# Substitutions in a nanobody against a PepSY-like protein

The target was a beta-lactamase-inhibitor-like PepSY-like domain-containing protein from Bacteroidales.

Target sequence, possibly a single domain: MPAPISEFVSRYFPEQDVTEFGSTDDGYLVRLRNSAAITFNNNYYWLSINGYGGTLPQMLLFDEFPPALYEHLQAMEELNNVYAVSRDHRSYFVRLLDSDISYDIATGDITRKN

Starting nanobody, numbered sequentially like the target: QVQLVETGGGLVQTGGSLRLSCKASGRTRTVNSVGWFRQAPGKERDFVAKINWSSGYTTYADSVKGRFTISRDNASNMVYLLMNNLKPEDTAVYYCAASLIGGTGYYLPEAYDYWGQGTQVTVSS

The two are predicted to dock like this:
């Protein structure tokens, strides 16, 4: 397992064992004992993080989300309700308990989808 | 759209110290992290250090660990690189760079969306 990926897992999921590590056409997949799954591109940038019934770690949100996204979730009292996030080159897509939000990377604009 | 301007470069003797500054302006709240890179003549841009904008979490290249310190002042949108115990091999143009997405590929220049113009650091023997 590439060192950047194992550093990511140990930083944000320190109590979890890796149960699966594999390659995809466009990167890597990691599965954890608690059912969480992370995908990475070939440059080791995470593309998706899914808790699969669990919420995402608070330190991950604090480290990995841009301030505009993090502060928005904090203001809405949704930091403890983040179940998944994915991103592409334009947007973050955050899955909450009862809604989804999108965050435009270039502008910081946020749109809620119920 | 984020603008970055580096200052603080100059000539210093081996064993000396410099502090570089990077002023960020524009849509700075979209910035996930700021990194410092350096480029010696005829070389590629090499990773030096990174700081996460929100958390202040820091990462260093092995070649600078224990000698360089990256820090951030949230109120002023400044990122600093304190360079101690400088060596001739630290001679380079130093660039600050902003990444809107962050990630474990932070060693790669391609991971950064906005770049400063660079500041020259010259370490004499």
């Amino acid at each position: 397992m590439p060192a950047p990926i194992s550093e990511f897992v140990s930083r944000y999921f320190p109590e979890q064992d890796v149960t699966e590590f594999g390659s995809t056409d466009d990167g890597y997949l990691v599965r954890l004992r608690n059912s969480a799954a992370i995908t990475f591109n070939n440059n080791y940038y995470w593309l998706s993080i899914n808790g699969y019934g669990g919420t995402l770690p608070q330190m991950l949100l604090f480290d990995e989300f841009p301030p505009a996204l993090y502060e928005h979730l904090q203001a809405m009292e949704e930091l403890n309700n983040v179940y998944a996030v994915s991103r592409d080159h334009r947007s973050y897509f955050v899955r909450l308990l009862d809604s989804d939000i999108s965050y435009d990377i270039a502008t910081g604009d946020i749109t809620r989808k119920n | 759209q984020v603008q970055l301007v580096e200052t603080g470069g100059g000539l210093v003797q081996t064993g000396g110290s410099l502090r570089l500054s990077c002023k960020a302006s524009g849509r700075t709240r979209t910035v996930n992290s700021v990194g410092w890179f350096r480029q010696a003549p005829g070389k590629e841009r090499d990773f030096v250090a990174k700081i996460n904008w929100s958390s202040g979490y820091t990462t260093y290249a092995d070649s600078v660990k224990g000698r360089f310190t990256i820090s951030r002042d949230n109120a002023s949108n400044m990122v600093y690189l304190l360079m101690n115990n400088l060596k001739p091999e630290d001679t380079a143009v130093y660039y600050c760079a902003a990444s809107l997405i962050g990630g474990t590929g932070y060693y790669l220049p391609e991971a950064y969306d906005y770049w400063g113009q660079g500041t020259q650091v010259t370490v004499s023997s």

Every structure and binding effect described here is a computational prediction, not a measurement.

1. The first variant changed serine 54 to phenylalanine in the binder's CDR2, where the serine had rested against the target's Phe62. The substitution was predicted to leave a far weaker binder, so the starting design remained the incumbent, the best so far. No reliable bound arrangement emerged, perhaps because a large, rigid ring could not fit here.

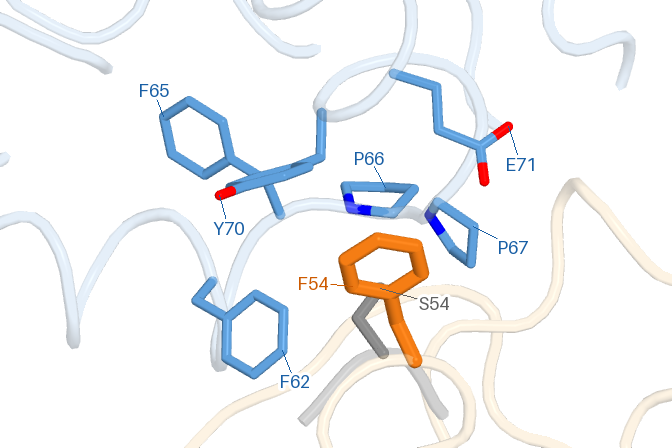
Serine 54 to phenylalanine near the target's Phe62, Pro67 and Tyr70, with the old side chain gray, the new one orange and target residues blue. In every panel, a dashed line is a polar contact in that particular model; only those that persist from model to model count as bonds in the text.

2. Next came isoleucine 101 to methionine in CDR3. The isoleucine had touched the target's Tyr45 and Ile105, with its backbone hydrogen-bonded to Arg87 and Tyr92. The modeled complex suggested tighter binding, and Met101 was carried forward. It kept the backbone bonds and the Ile105 contact but traded Tyr45 for Arg87, while the binder's Asn32 gained a bond to the target's Asp63 backbone. A flexible, unbranched chain may have fitted better along the arginine.

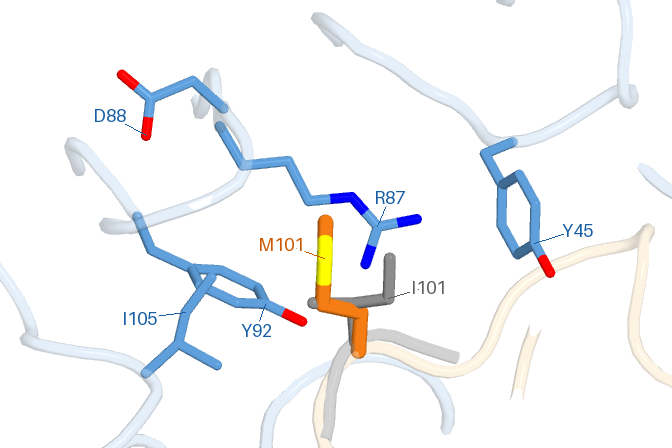
Isoleucine 101 to methionine, with the target's Tyr45, Arg87, Tyr92 and Ile105.

3. In CDR1, arginine 29 to leucine replaced a residue that formed a salt bridge with the target's Glu71 and a backbone-to-backbone hydrogen bond with Ala68. Against the incumbent, it likely tied on predicted binding and was not kept. Leucine preserved the backbone bond and leaned against Ala68, although the salt bridge and the binder's new Asn32 bond disappeared. The charge therefore seemed dispensable.

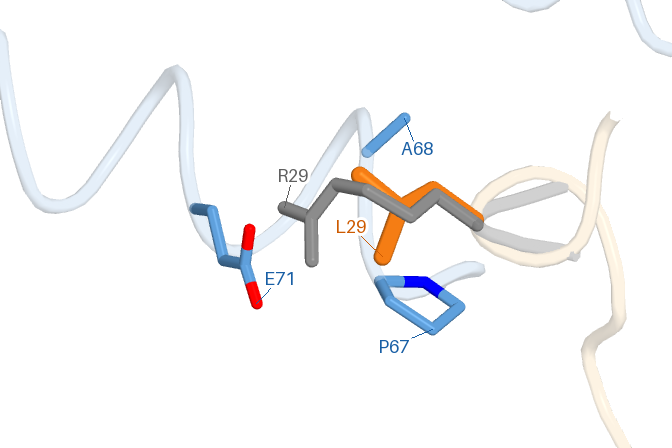
Arginine 29 to leucine beside the target's Ala68 and Glu71.

4. Serine 54 to leucine revisited the binder position next to the target's Phe62. The swap was expected to yield a stronger binder, and this variant became the incumbent. Leucine held on to Phe62 and also reached Pro67 and Tyr70. It probably covered a hydrophobic patch that serine was too small to fill, without the rigid bulk of phenylalanine.

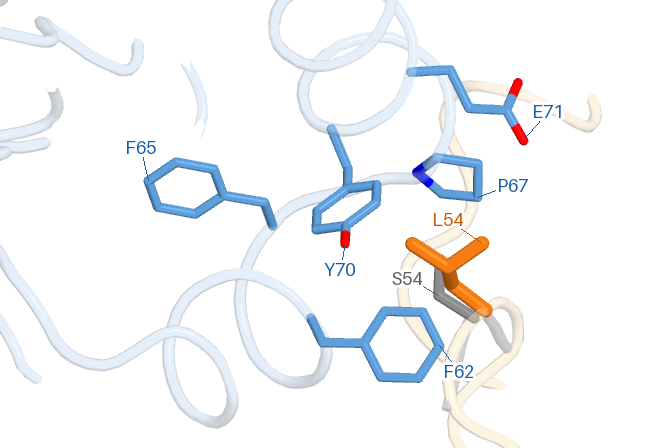
Serine 54 to leucine among the target's Phe62, Pro67 and Tyr70.

5. Asparagine 52 to tyrosine altered a CDR2 residue that had hydrogen-bonded to the target's Asp63 backbone. The model pointed to tighter binding, and Tyr52 joined Leu54 and Met101 in the incumbent. The tyrosine lay against Asp63 and Glu64 and hydrogen-bonded to the latter. The binder's Asn32 now met the target's Pro66, and its Gly103 backbone bonded to Glu64, while Met101 lost its backbone bonds. A ring with a polar tip plausibly suited this acidic patch by offering both surface and a hydrogen-bond donor.

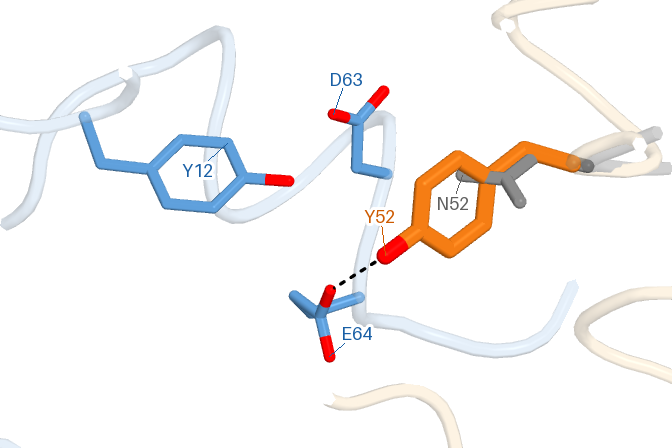
Asparagine 52 to tyrosine, with the target's Tyr12, Asp63 and Glu64.

6. Serine 55 to leucine, also in CDR2, replaced a residue that touched the target's Phe62 and hydrogen-bonded to Asp63. It likely lost by a wide margin on predicted binding and was set aside. Leucine only grazed Phe62, the bond was gone, and the binder's Asn32 left the target's Pro66. A bulky nonpolar group was probably a poor neighbor for the aspartate.

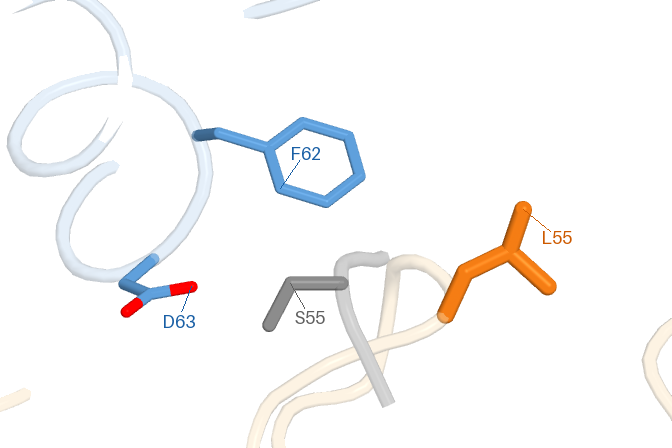
Serine 55 to leucine beside the target's Phe62 and Asp63.

7. Valine 31 to isoleucine enlarged a CDR1 residue that only brushed the target's Pro67. The result was computed to be an about equally good binder, and the incumbent stood. Isoleucine remained peripheral, skimming Pro66 and Pro67, which may explain the indifference. The binder's Met101 recovered its backbone bonds, but its Asn32 and Leu108 lost touch with the target's Pro66 and Asn43, respectively.

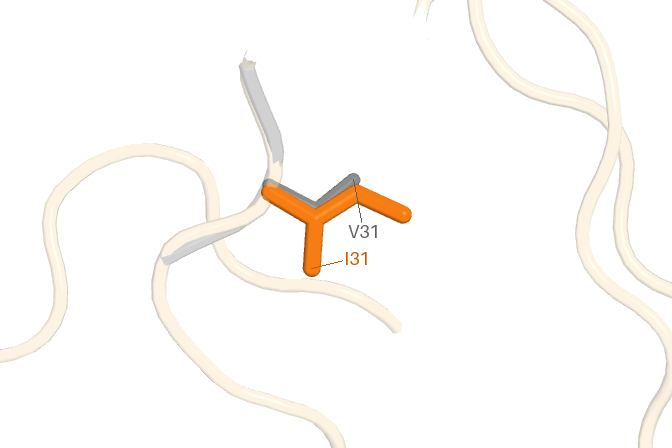
Valine 31 to isoleucine, with no target residue close enough to be drawn.

8. Serine 55 to isoleucine again replaced the binder's hydroxyl beside the target's Phe62 and Asp63. Modeling suggested much looser binding, so the serine stayed. This variant could not be placed on the target with any certainty. Like leucine, isoleucine added bulk and removed the hydroxyl, and the two variants could not tell which mattered more.

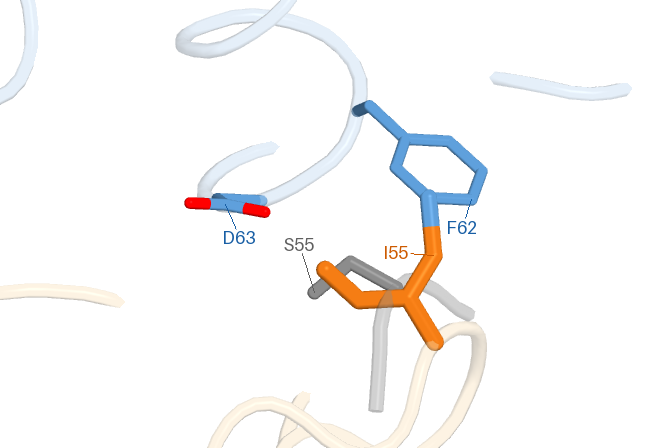
Serine 55 to isoleucine next to the target's Phe62 and Asp63.

9. Arginine 27 to serine shortened a CDR1 side chain that had lain against the target's Thr107 and hydrogen-bonded to its backbone. The prediction was a probable tie with the incumbent, which was retained. Serine made no lasting contact, and the binder's Arg29 and Thr30 stopped packing against the target's Ala68 and Thr107, respectively. These contacts apparently contributed little.

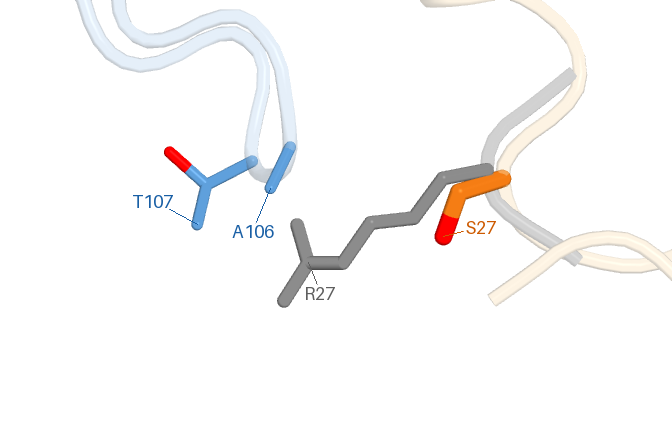
Arginine 27 to serine near the target's Ala106 and Thr107.

10. Arginine 29 to lysine conserved the charge of a binder residue that, in the incumbent, paired with the target's Glu71 and both touched and backbone-bonded to Ala68. The exchange was predicted to leave binding about as strong and was not adopted. Lysine reproduced all of those interactions. Since leucine had also been tolerated, the shared backbone bond may have mattered more than the side chain.

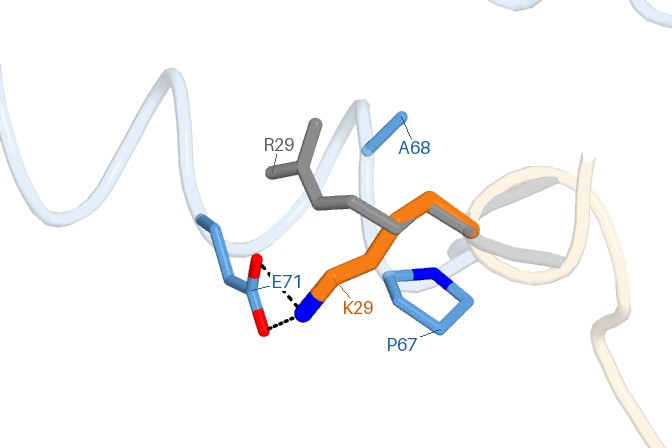
Arginine 29 to lysine beside the target's Ala68 and Glu71.

11. Arginine 27 to histidine put a ring in place of the binder's long side chain at the target's Thr107. The modeled complex suggested little change in binding, and the arginine was kept. Histidine made only glancing contact with Ala106. As with serine, giving up Thr107 seemed to cost little.

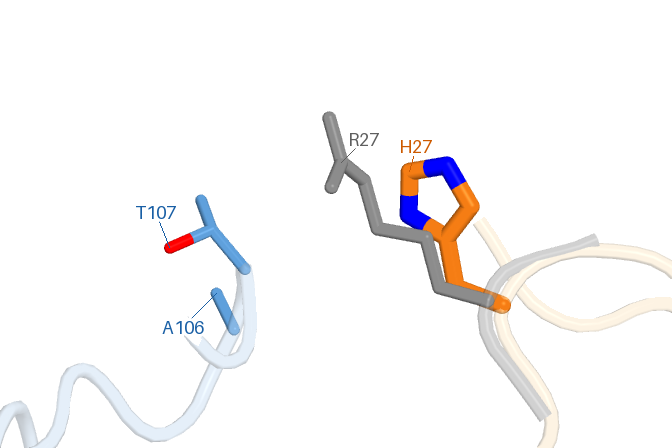
Arginine 27 to histidine, with the target's Ala106 and Thr107.

12. In CDR3, leucine 100 to phenylalanine changed a residue seated against the target's Ile105. Against the incumbent, it likely lost heavily on predicted binding and was dropped. The ring still touched Ile105, but the binder's Thr30 and Asn32 came away from the target's Thr107 and Pro66, respectively. The extra bulk may have displaced CDR1, although both contacts had been lost separately in variants that tied.

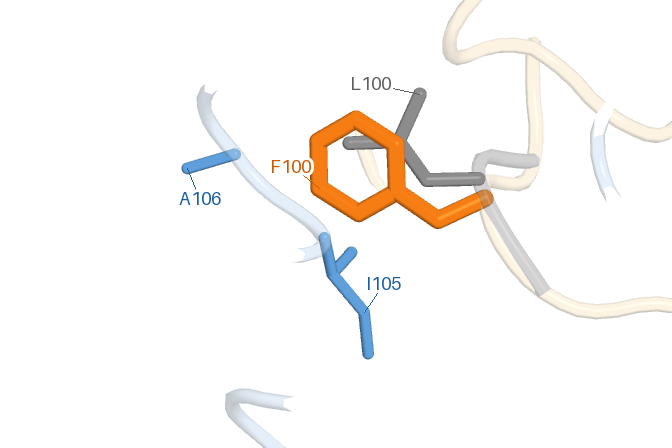
Leucine 100 to phenylalanine near the target's Ile105 and Ala106.

13. Alanine 111 to valine enlarged a CDR3 residue that, in the incumbent, touched the target's Tyr45 and hydrogen-bonded to it through the backbone. Valine was expected to give a comparable binder and was not taken forward. It kept the packing but lost the bond, suggesting that the site had some room but offered no net reward for filling it.

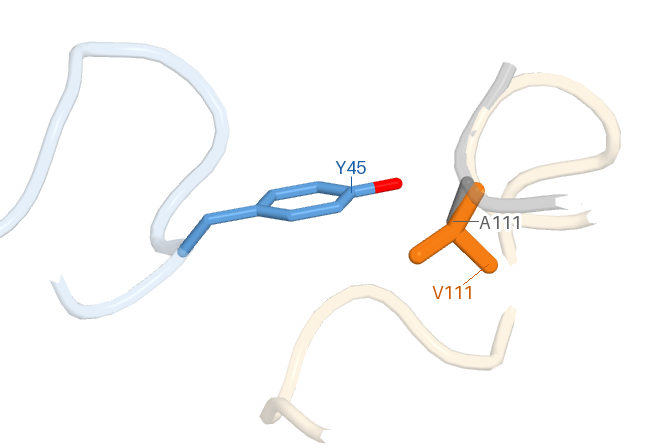
Alanine 111 to valine against the target's Tyr45.

14. Leucine 100 to tyrosine returned to the binder's contact with the target's Ile105. The model indicated far looser binding, and the leucine remained. Tyrosine touched both Ile105 and Ala106, yet the binder's Arg29, Thr30 and Asn32 lost their packing against the target's Ala68, Thr107 and Pro66, respectively. Both aromatic residues had thus disturbed CDR1, which suggested that this position was too tight for a ring.

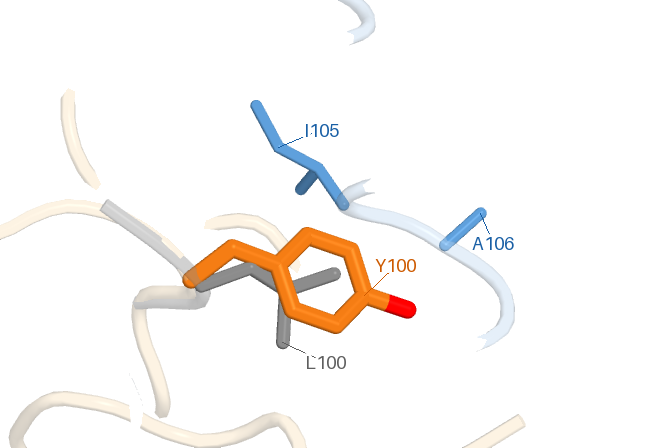
Leucine 100 to tyrosine near the target's Ile105 and Ala106.

15. Tyrosine 52 to serine removed the binder's ring that covered the target's Asp63 and Glu64 and bonded to Glu64. It was a likely loser on predicted binding, so Tyr52 was retained. Serine scarcely reached Asp63. The binder's Ser55 moved against that residue, but its Asn32 lost the target's Asp63 and Pro66, and its Leu54 lost Pro67. A hydroxyl alone seemed insufficient without the ring's reach and surface.

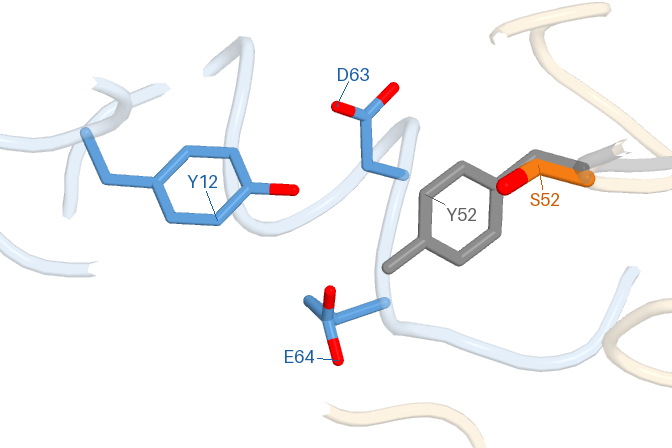
Tyrosine 52 to serine, with the target's Tyr12, Asp63 and Glu64.

16. Threonine 30 to serine took a methyl group from a CDR1 residue resting against the target's Thr107. The swap was predicted to leave a much weaker binder and was discarded. Serine only skimmed Pro66, Tyr103 and Ile105. The binder's Arg27 gained a bond to the target's Ala106 backbone, but its Asn32 lost Pro66, and its Trp53 and Leu54 both lost Pro67. Because the Thr107 contact had vanished harmlessly in variant 9, the methyl more probably helped position the loops.

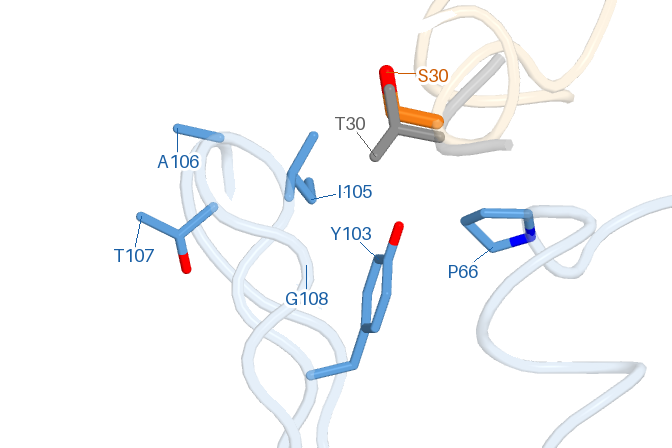
Threonine 30 to serine among the target's Pro66, Tyr103, Ile105 and Thr107.

17. Arginine 27 to lysine kept a positive charge on the binder residue that touched and hydrogen-bonded to the target's Thr107. The modeled complex suggested essentially unchanged binding, and the incumbent stood. Lysine kept the packing without the bond. The binder's Met101 regained its backbone bonds to the target's Arg87 and Tyr92, while its Gly102 lost the bond to Arg87. Position 27 again appeared permissive.

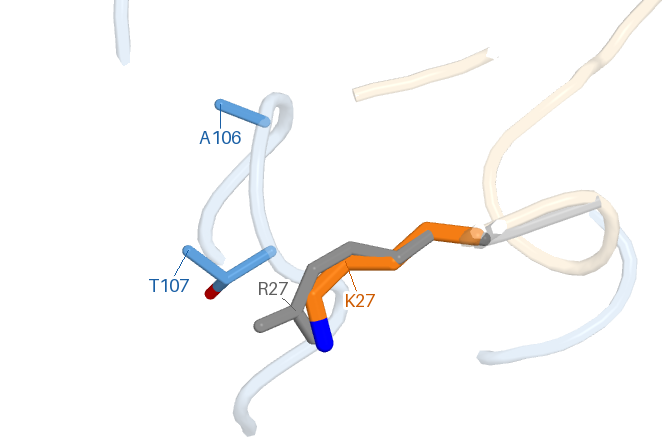
Arginine 27 to lysine beside the target's Ala106 and Thr107.

The best design was variant 5, which combined isoleucine 101 to methionine, serine 54 to leucine and asparagine 52 to tyrosine. It was predicted to bind far better than the starting nanobody, with a confidently modeled interface.

Final sequence: QVQLVETGGGLVQTGGSLRLSCKASGRTRTVNSVGWFRQAPGKERDFVAKIYWLSGYTTYADSVKGRFTISRDNASNMVYLLMNNLKPEDTAVYYCAASLMGGTGYYLPEAYDYWGQGTQVTVSS

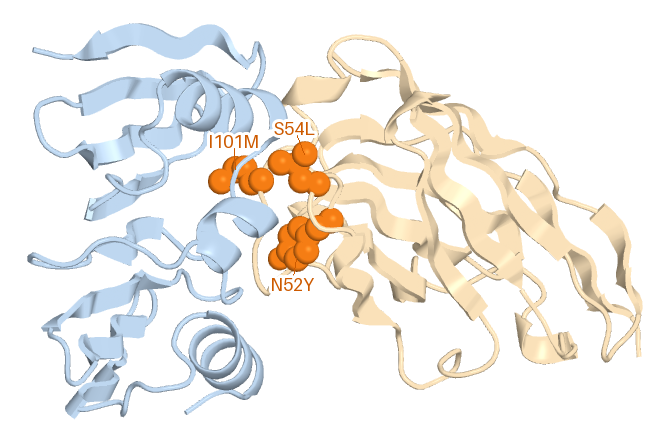
The whole final complex, with the target pale blue, the binder pale orange and the side chains that differ from the start as orange spheres.

For this target, the predictions favored close-fitting CDR2 side chains along the stretch from its Phe62 to Tyr70. That meant tyrosine at binder position 52 over the acidic Asp63 and Glu64, a medium aliphatic leucine at 54 against Phe62, Pro67 and Tyr70, and a small, hydrogen-bonding serine at 55 beside Asp63. Around the target's Ile105, they favored leucine at binder position 100 and a flexible methionine at 101 that also reached Arg87. Threonine was preferred at binder position 30, apparently to support the loops. The binder's Asn32, Trp53, Tyr57 and Gly102 through Thr104 also made contacts but were never varied.

Binder positions 27, 29, 31 and 111 tolerated the substitutions tried without a predicted gain. The models argued against phenylalanine at 54, aromatic rings at 100, branched hydrophobic residues at 55, and trimming either Tyr52 or Thr30 to serine.